Q: The target is bacterial 2-amino-4-hydroxy-6-hydroxymethyldihydropteridine pyrophosphokinase.

Target sequence: MTDKIYILLGSNLGNRKQNLETAIFKLQQRVDICINRVSSVYETEPIDLQDNGNSFLNQVIEISFDGFPENLLTTLEIIEFEMGRKNKGNYQSRIIDLDILFFNDRIVNSKTLKIPHKEILNRPFAMIPLLELESDLVHPEEKILVSHFLNKKNRNNVKLYN

Starting minibinder: MLGKEGEKEFEKLMRKVLKMQKAKSRREMRKAKTKKEREEAGEELVEDYKIIGEIMRKTSPRVFYKLKPQIMRERRWLYRQME

Co-folded model of the target and the binder:
């Protein structure tokens, strides 16, 4: 049976698109993960005009996974570590972020893991690529369409990346 | 590394290995009487499947991607037994 597990990928350091591709490749190599669908890549300009930080690239993937949500979290943390350790001189910046947005219709609320993602309904840069894959997604806790929350947000700083 | 005939023979071998592993998994889970025993046996068995998958991927990525869904189904069954 095909799962509907959604992972947000993000990168704002180095070759951002290559970082997303490398993360997807590492996930695809695993015995316990199948990648079902991959969204377009989106670019988000920093809102706070302050920093020297690069804009983010974000992408959402839909996967199948054979373990528990906590096993997936550990898997993602390992991949982040592998990619960050190779290139990390400054641990405040990350080459790659991998976040669980949804794990089927499950609700997890533990010290180390919140599913659906705590901030998903406040983040257009996550909702836009997610809704590209699943436009009718219902938040399992709120019982409301995710698109309803996106429609209330300023999304001007998120645009398709080529 | 492998030619077309080698790929077919390798796939045939891996299907036999998966069949044997499935039988082992069923036997070990039937032996487990408590939740703790199911968790311990299950953890070992899911790791066995991971090792088989890694051997498969290193030998033939084509065979690995073809058979990965079967491996995932068996690992998912094992996780269900551990709940």
């Amino acid at each position: 049976m095909t799962d509907k597990i959604y992972i947000l990928l993000g990168s704002n350091l180095g070759n951002r698109k290559q970082n997303l591709e490398t993360a997807i490749f590492k996930l695809q190599q695993r015995v316990d993960i199948c990648i079902n669908r991959v969204s377009s890549v989106y670019e988000t300009e920093p809102i706070d005009l302050q920093d020297n930080g690069n804009s983010f690239l974000n992408q959402v993937i839909e996967i199948s996974f054979d373990g528990f949500p906590e096993n997936l979290l550990t898997t993602l943390e390992i991949i982040e570590f592998e990619m960050g350790r190779k290139n990390k001189g400054n641990y405040q910046s990350r080459i790659i972020d991998l976040d669980i947005l949804f794990f089927n219709d499950r609700i997890v609320n533990s010290k180390t893991l919140k599913i659906p993602h705590k901030e998903i309904l406040n983040r257009p840069f996550a909702m836009i690529p997610l809704l590209e894959l699943e436009s009718d997604l219902v938040h399992p806790e709120e019982k409301i369409l995710v698109s309803h929350f996106l429609n209330k947000k300023n999304r001007n700083n998120v645009k398709l990346y080529n | 590394m492998l030619g077309k005939e080698g790929e077919k023979e390798f796939e045939k071998l891996m299907r036999k290995v998966l069949k044997m592993q499935k039988a082992k998994s069923r036997r070990e889970m039937r032996k487990a009487k408590t939740k703790k025993e199911r968790e311990e046996a299950g953890e070992e068995l899911v790791e066995d499947y991971k090792i088989i998958g890694e051997i498969m991927r290193k030998t033939s990525p084509r065979v690995f991607y073809k058979l990965k869904p079967q491996i995932m189904r068996e690992r998912r069954w094992l996780y269900r037994q551990m709940e």

A: All structures and outcomes here are computed predictions, untested by experiment.

Q: The first step makes Y49M, K50V and K68H in the binder. Y49 grazes target V31 and K50 rests on it. K68 hydrogen-bonds to the target backbone at Q28, R30 and I33, and lies against V31 and C34. Is predicted binding better, or not?

A: Not. It's far worse, and no reliable pose emerges. Histidine probably cannot reach the backbone oxygens that lysine's amine does, though any of the mutations could be responsible. The starting design remains the template, the one each step builds on.

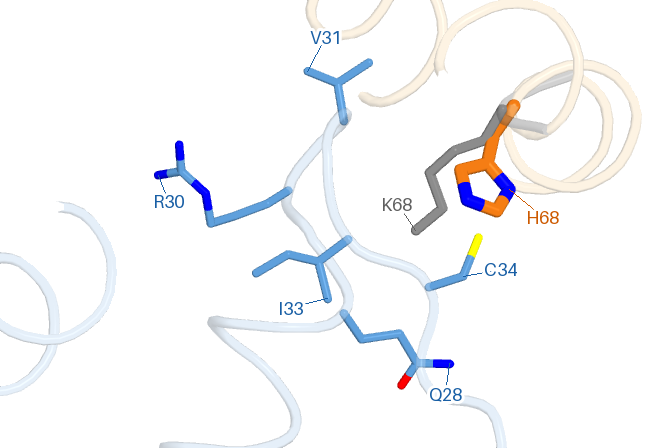
K68H overlaid on the earlier pose, with the old side chain gray, the new one orange, and target Q28, R30, V31, I33 and C34 blue. These views use one predicted model apiece and draw its polar contacts as dashes; some don't hold up in repeat predictions, and the text doesn't count them.

Q: Next come K68I, R75H and E83K. K68 holds that same backbone, R75 forms salt bridges with target D32 and D66, and E83 leans on target F68. Is this a gain-of-affinity combination?

A: No, predicted affinity drops sharply, so the template stays. The binder has no dependable placement. Isoleucine's side chain cannot donate hydrogen bonds, which makes position 68 a suspect again.

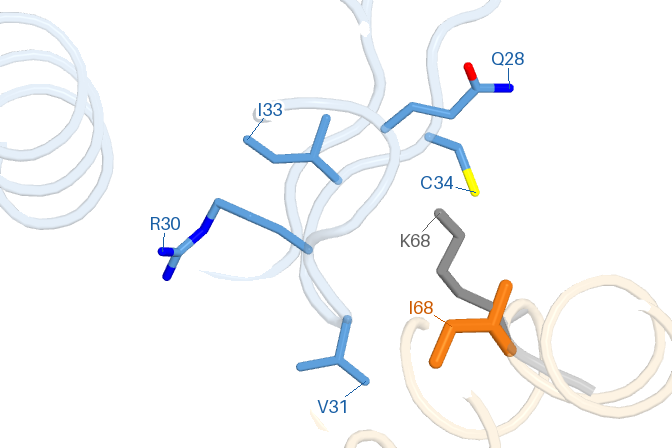
K68I overlaid on the earlier pose, beside target Q28, R30 and I33.

Q: Binder K50 touches target V31, and R75 pairs with target D32 and D66. Could you check whether K50H with R75I gives the target a stronger partner?

A: Yes, a stronger predicted partner, which becomes the template. H50 contacts target V31 and D32, while I75 gives up the salt bridges but still touches D66. Binder M72 and R76 also settle against D66, and R76 hydrogen-bonds to the backbone of target F65. The closer fit along these loops may outweigh the lost charge pairs.

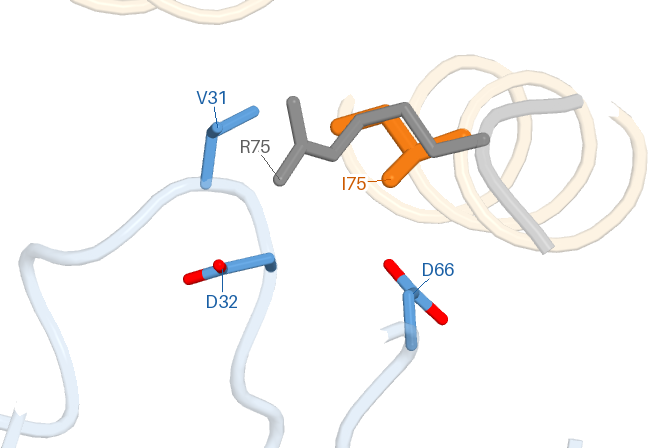
R75I with target V31, D32 and D66.

Q: Binder K68 still bonds to the target backbone, and R73 only brushes target M1. Is binding better after K68L and R73V, or not?

A: It's predicted to be much worse, with no trustworthy pose, and both are dropped. Histidine, isoleucine and leucine at 68 have all accompanied large losses, suggesting that this template needs the lysine's amine, although none comes alone.

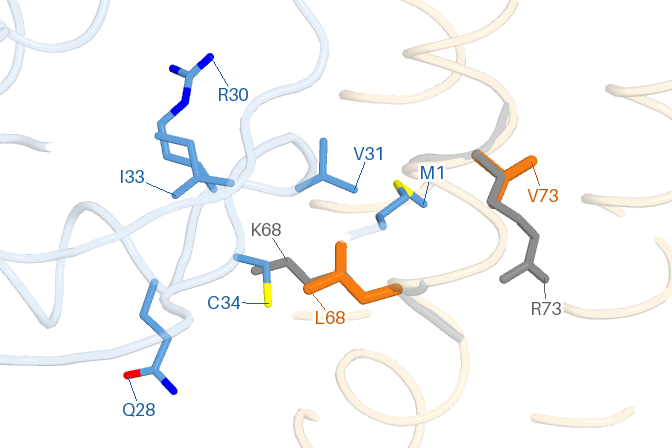
K68L and R73V overlaid on the earlier pose, near target M1, Q28, R30 and I33.

Q: Binder H50 sits against target V31 and D32, and R57 against target Q29. Do H50V and R57K gain affinity?

A: No, they greatly reduce modelled affinity, and the template stands. Without a credible pose the cause is uncertain: valine may be a poor neighbour for the target's D32 carboxylate, or lysine may cover Q29 less well than arginine.

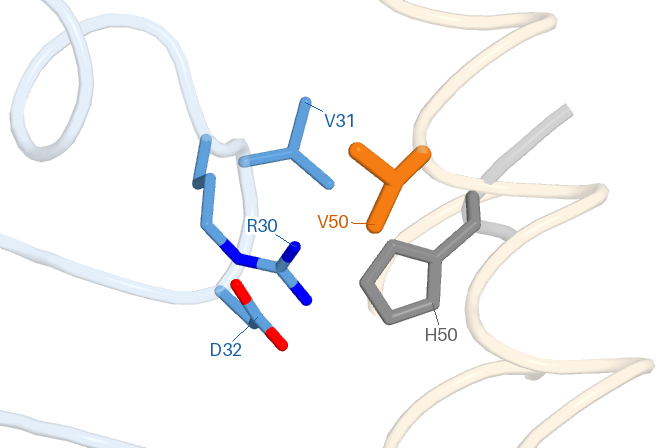
H50V with target R30, V31 and D32.

Q: Binder F64 rests on target V31. Binder R76 touches target M1, forms salt bridges with D3 and D66, and hydrogen-bonds to the backbone of F65. Would F64L and R76W make a stronger partner?

A: No, a far weaker one is predicted, with no convincing pose, so neither is kept. Bulky, uncharged tryptophan may fit poorly beside the target's aspartates, though the smaller side chain at 64 could also matter.

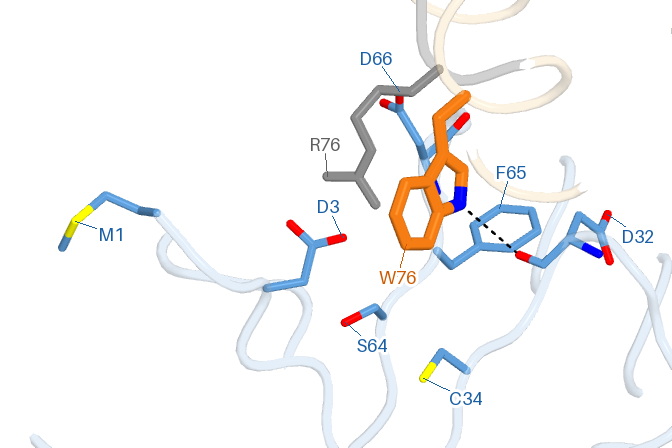
R76W with target M1, D3, F65 and D66.

Q: Binder A23 has no lasting target contact, while M72 touches target M1, D32, I33, C34, S64 and D66. Is binding better after A23K and M72R, or not?

A: Better, yes, by prediction, and both enter the template. R72 touches target C34 and forms a salt bridge with D66, and binder H50 gains a hydrogen bond to target D32. K23 stays out of the interface, so the new charge pair is the likelier cause, though it isn't isolated.

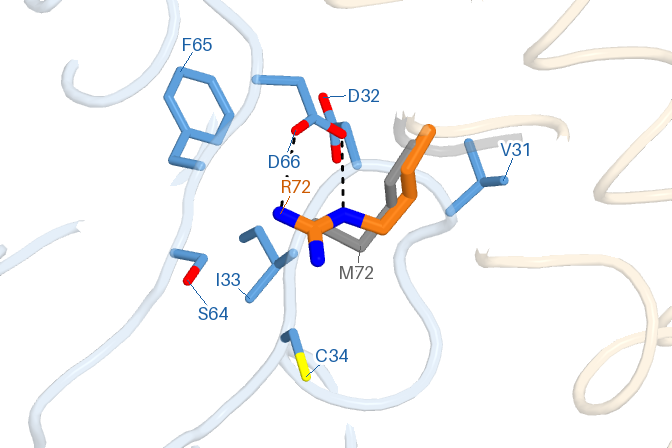
M72R with target D32, C34, D66 and their neighbours.

Q: Now E43R, H50N and T59V. Binder E43 and T59 make no steady contact, while H50 touches target V31 and hydrogen-bonds to D32. Is this a gain-of-affinity set?

A: Yes, predicted affinity improves, and all three carry forward. N50 lies against target R30 and hydrogen-bonds to the backbone of V31 and D32 and to the D32 side chain. R43 just reaches target T74, and V59 makes no steady contact. The binder shifts, so that E47 forms a salt bridge with target R30 and I75 meets V31 and D32. Meanwhile binder R57 leaves target Q29, and K68 loses its bonds to Q28 and R30. Asparagine's compact amide, both donor and acceptor, plausibly suits this loop, but the gain belongs to the set.

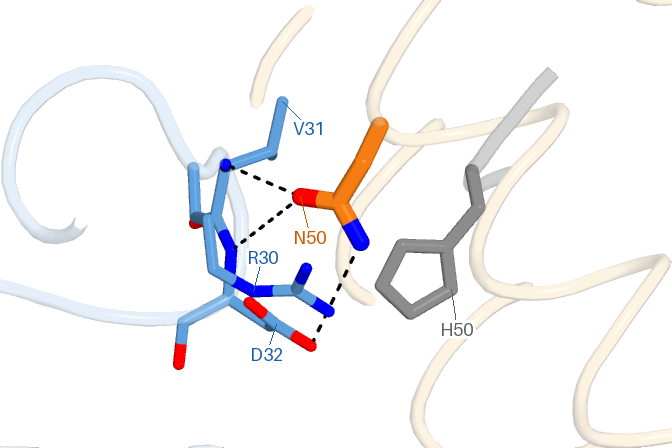
H50N with target R30, V31 and D32.

Q: Binder R57 hydrogen-bonds to the backbone of target Q28. Y79 hydrogen-bonds to target D32 and lies across F65, D66, G67, F68 and N71. Could you check whether R57K and Y79E give a stronger partner than the template?

A: No, a much weaker computed partner, with no clear pose, and neither is kept. Glutamate removes a broad ring and would put negative charge near target D32 and D66, a likely penalty. R57K may contribute too.

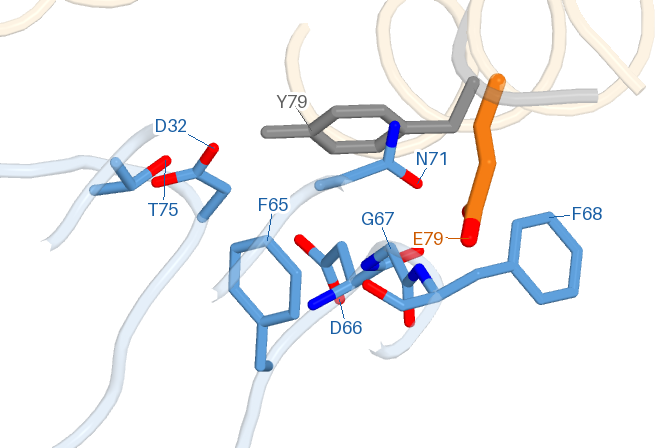
Y79E overlaid on the earlier pose, with target D32, F65, D66, G67, F68 and N71.

Q: Binder K58 skims target Q29, and R76 has a salt bridge with target D66. Is binding better after K58L and R76K, or not?

A: Not better; it's roughly unchanged in the prediction, so the template holds. K76 touches target D66 without the salt bridge, L58 has no steady contact, and binder R80 comes off target F68. That bridge seems dispensable, perhaps because binder R72 also pairs with D66.

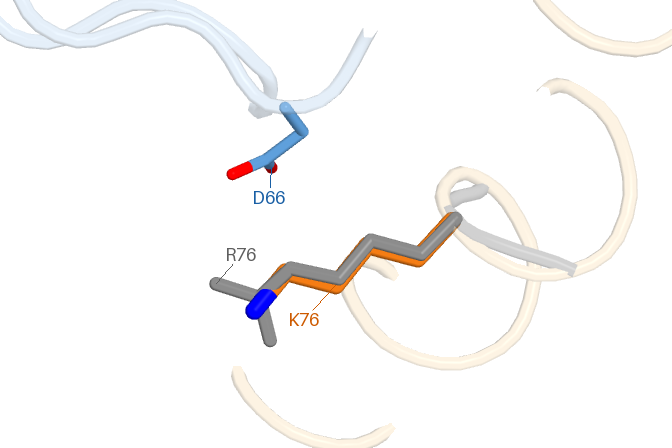
R76K with target D66.

Q: Binder R43 grazes target T74, E47 pairs with target R30, and I75 covers target V31 and D32. Are R43Q, E47K and I75V gain-of-affinity mutations?

A: No, predicted affinity falls steeply, and they are discarded. K47 loses the salt bridge, V75 only skims target V31, D32 and D66, and Q43 brushes N71. Binder N50 loses its bonds to target D32 and Y79 leaves F68, although R57 gains contact with Q29 and K68 with V31. Reversing the charge opposite target R30 and shortening the side chain at 75 could both hurt.

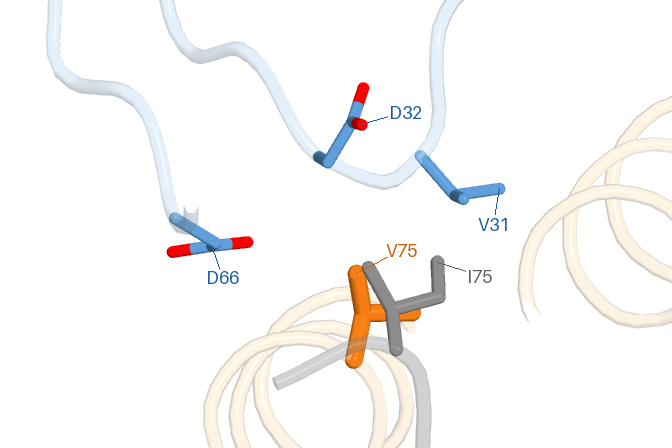
I75V with target V31, D32 and D66.

Q: Binder Y49 lightly touches target V31, I71 rests on it, and R76 pairs with target D66. Would Y49H, I71R and R76H give the target a stronger partner?

A: No, a much weaker one is expected, and the template is unchanged. In a shifted pose, R71 touches target N36 and pairs with E62, but sits near the like-charged R37. H49 meets target V31 and D32, H76 loses steady contact, and binder N50 lets go of D32. A charge at 71 may draw the binder away from its hydrophobic seat on V31.

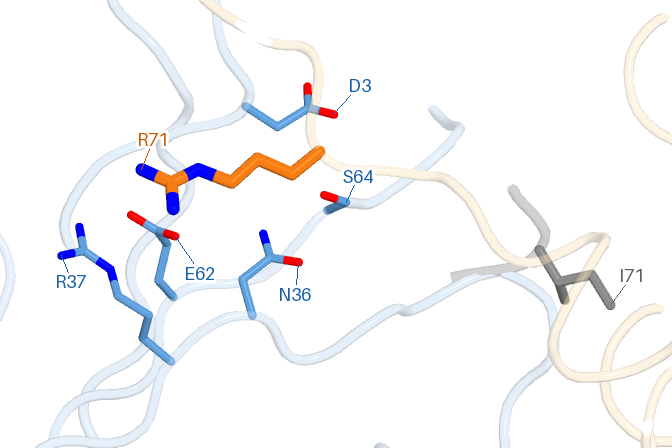
I71R, with the old binder overlaid on the new pose, near target N36, R37 and E62.

Q: Binder Y49 and E54 make only glancing contact, with target V31 and Q29 respectively. Is binding better after Y49E and E54K, or not?

A: Not. It's predicted to be far worse, lacking a reliable pose, so neither is adopted. Such light contacts don't explain a loss this large.

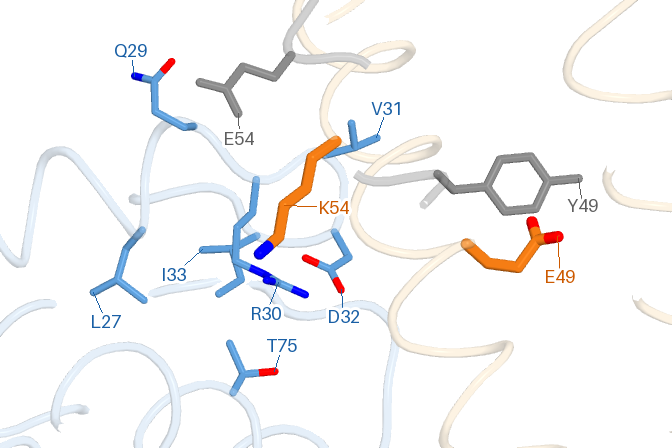
Y49E and E54K overlaid on the earlier pose, near target Q29, R30, V31 and D32.

Q: Binder F64 rests on target V31, R76 pairs with target D66, and M82 brushes target N71. Do F64I, R76K and M82Q raise affinity?

A: No, predicted affinity is about unchanged, and the template stays. Q82 hydrogen-bonds to target N71, K76 still touches D66, and I64 scarcely reaches V31. Binder K68 moves onto V31, while N50 loses its bond to the backbone of target D32. Small gains and losses may cancel.

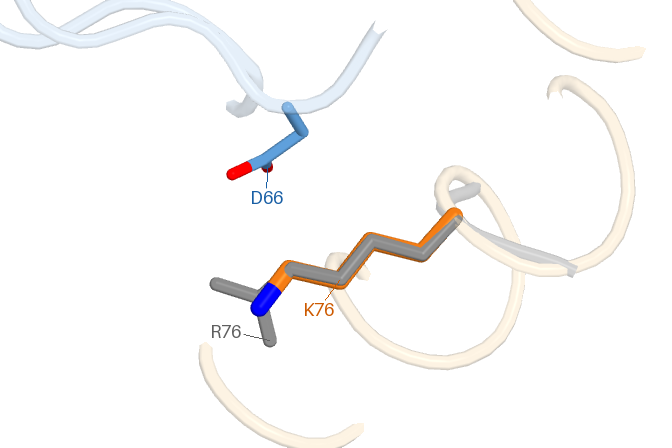
R76K beside target D66.

Q: Binder G53 just reaches target V31, and F64 sits against it. Could you check whether G53A and F64Y make a stronger partner?

A: No, a roughly equivalent one as modelled, so they aren't retained. A53, Y64 and binder K68 all contact target V31, and R57 hydrogen-bonds to target Q29. However, binder I75 leaves V31 and N50 loses its bonds to target D32, which looks like an even trade.

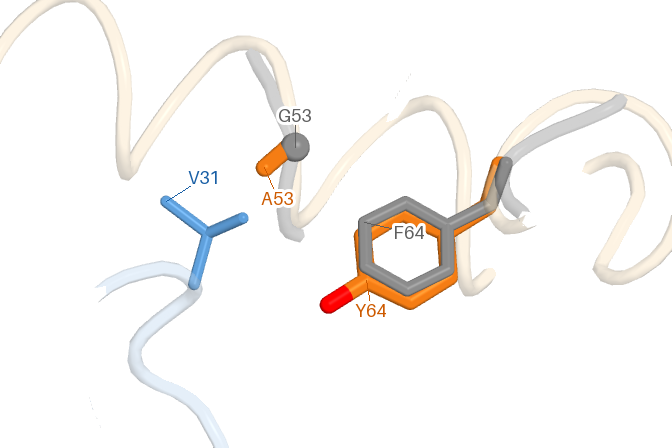
F64Y and G53A with target V31.

Q: Binder Y79 bonds to target D32 and spans F65 through F68 and N71, while R80 leans on F68. Is binding better after Y79Q and R80Y, or not?

A: It's predicted to be much worse, with no settled pose, and the template stands. Neutral glutamine at 79 accompanies a large loss just as glutamate does, which points to the missing ring more than to charge, though neither mutation comes alone.

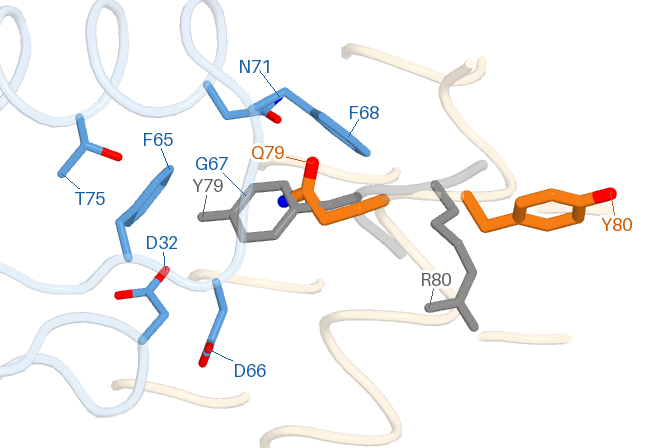
Y79Q and R80Y overlaid on the earlier pose, with target D32, D66, F68 and N71.

Q: Binder N50 touches target R30 and hydrogen-bonds to V31 and D32, while K58 skims target Q29. Are N50S and K58E a gain-of-affinity pair?

A: No, predicted affinity is far lower, and both are dropped. S50 merely grazes target V31, and E58 has no steady contact. As the pose shifts, binder R57 and K68 regain earlier contacts, but E47 loses target R30 and I75 loses V31 and D32. Serine is probably too short to hold the loop as asparagine does.

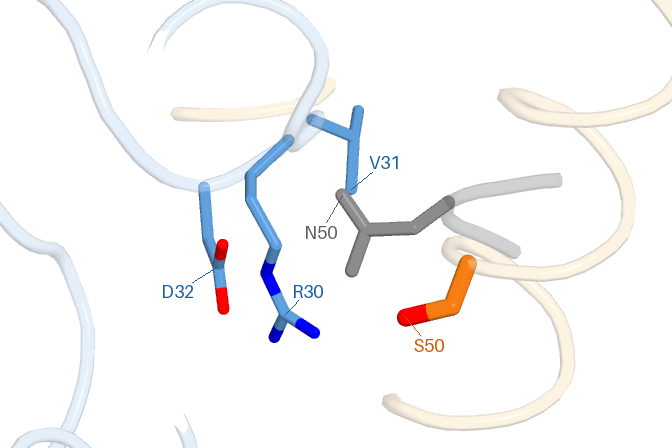
N50S with target R30, V31 and D32.

Q: Which design is best overall?

A: The one carrying A23K, E43R, K50N, T59V, M72R and R75I. It is predicted to bind far better than the start, with a confidently modelled interface.

Its sequence: MLGKEGEKEFEKLMRKVLKMQKKKSRREMRKAKTKKEREEAGRELVEDYNIIGEIMRKVSPRVFYKLKPQIRREIRWLYRQME

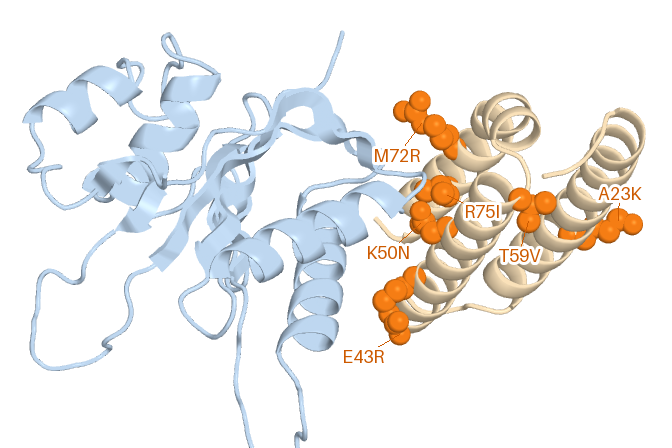
The final complex, with the target pale blue, the binder pale orange, and side chains that differ from the start as orange spheres.

Q: What does this target want from a binder?

A: The predictions favor a grip on two target loops, R30 to D32 and D66 to F68. For the first, they favor an acid at binder 47 opposite R30, a compact amide at 50 for the backbone, and hydrophobic side chains at 64, 71 and 75 around V31. For the second, they favor arginine at 72 facing D66, arginine or lysine at 76, and tyrosine at 79 across the loop, with binder R80 and E83 against target F68. Position 64 also accepts isoleucine or tyrosine in the combinations seen.

They disfavor losing the ring at 79, valine or serine at 50, glutamate at 49, tryptophan or histidine at 76, and positive charge at 47 or 71. Lysine at 68 appears important in the earlier pose, though less clearly so after the shift. Because every step combines mutations, each of these single-position preferences is an inference.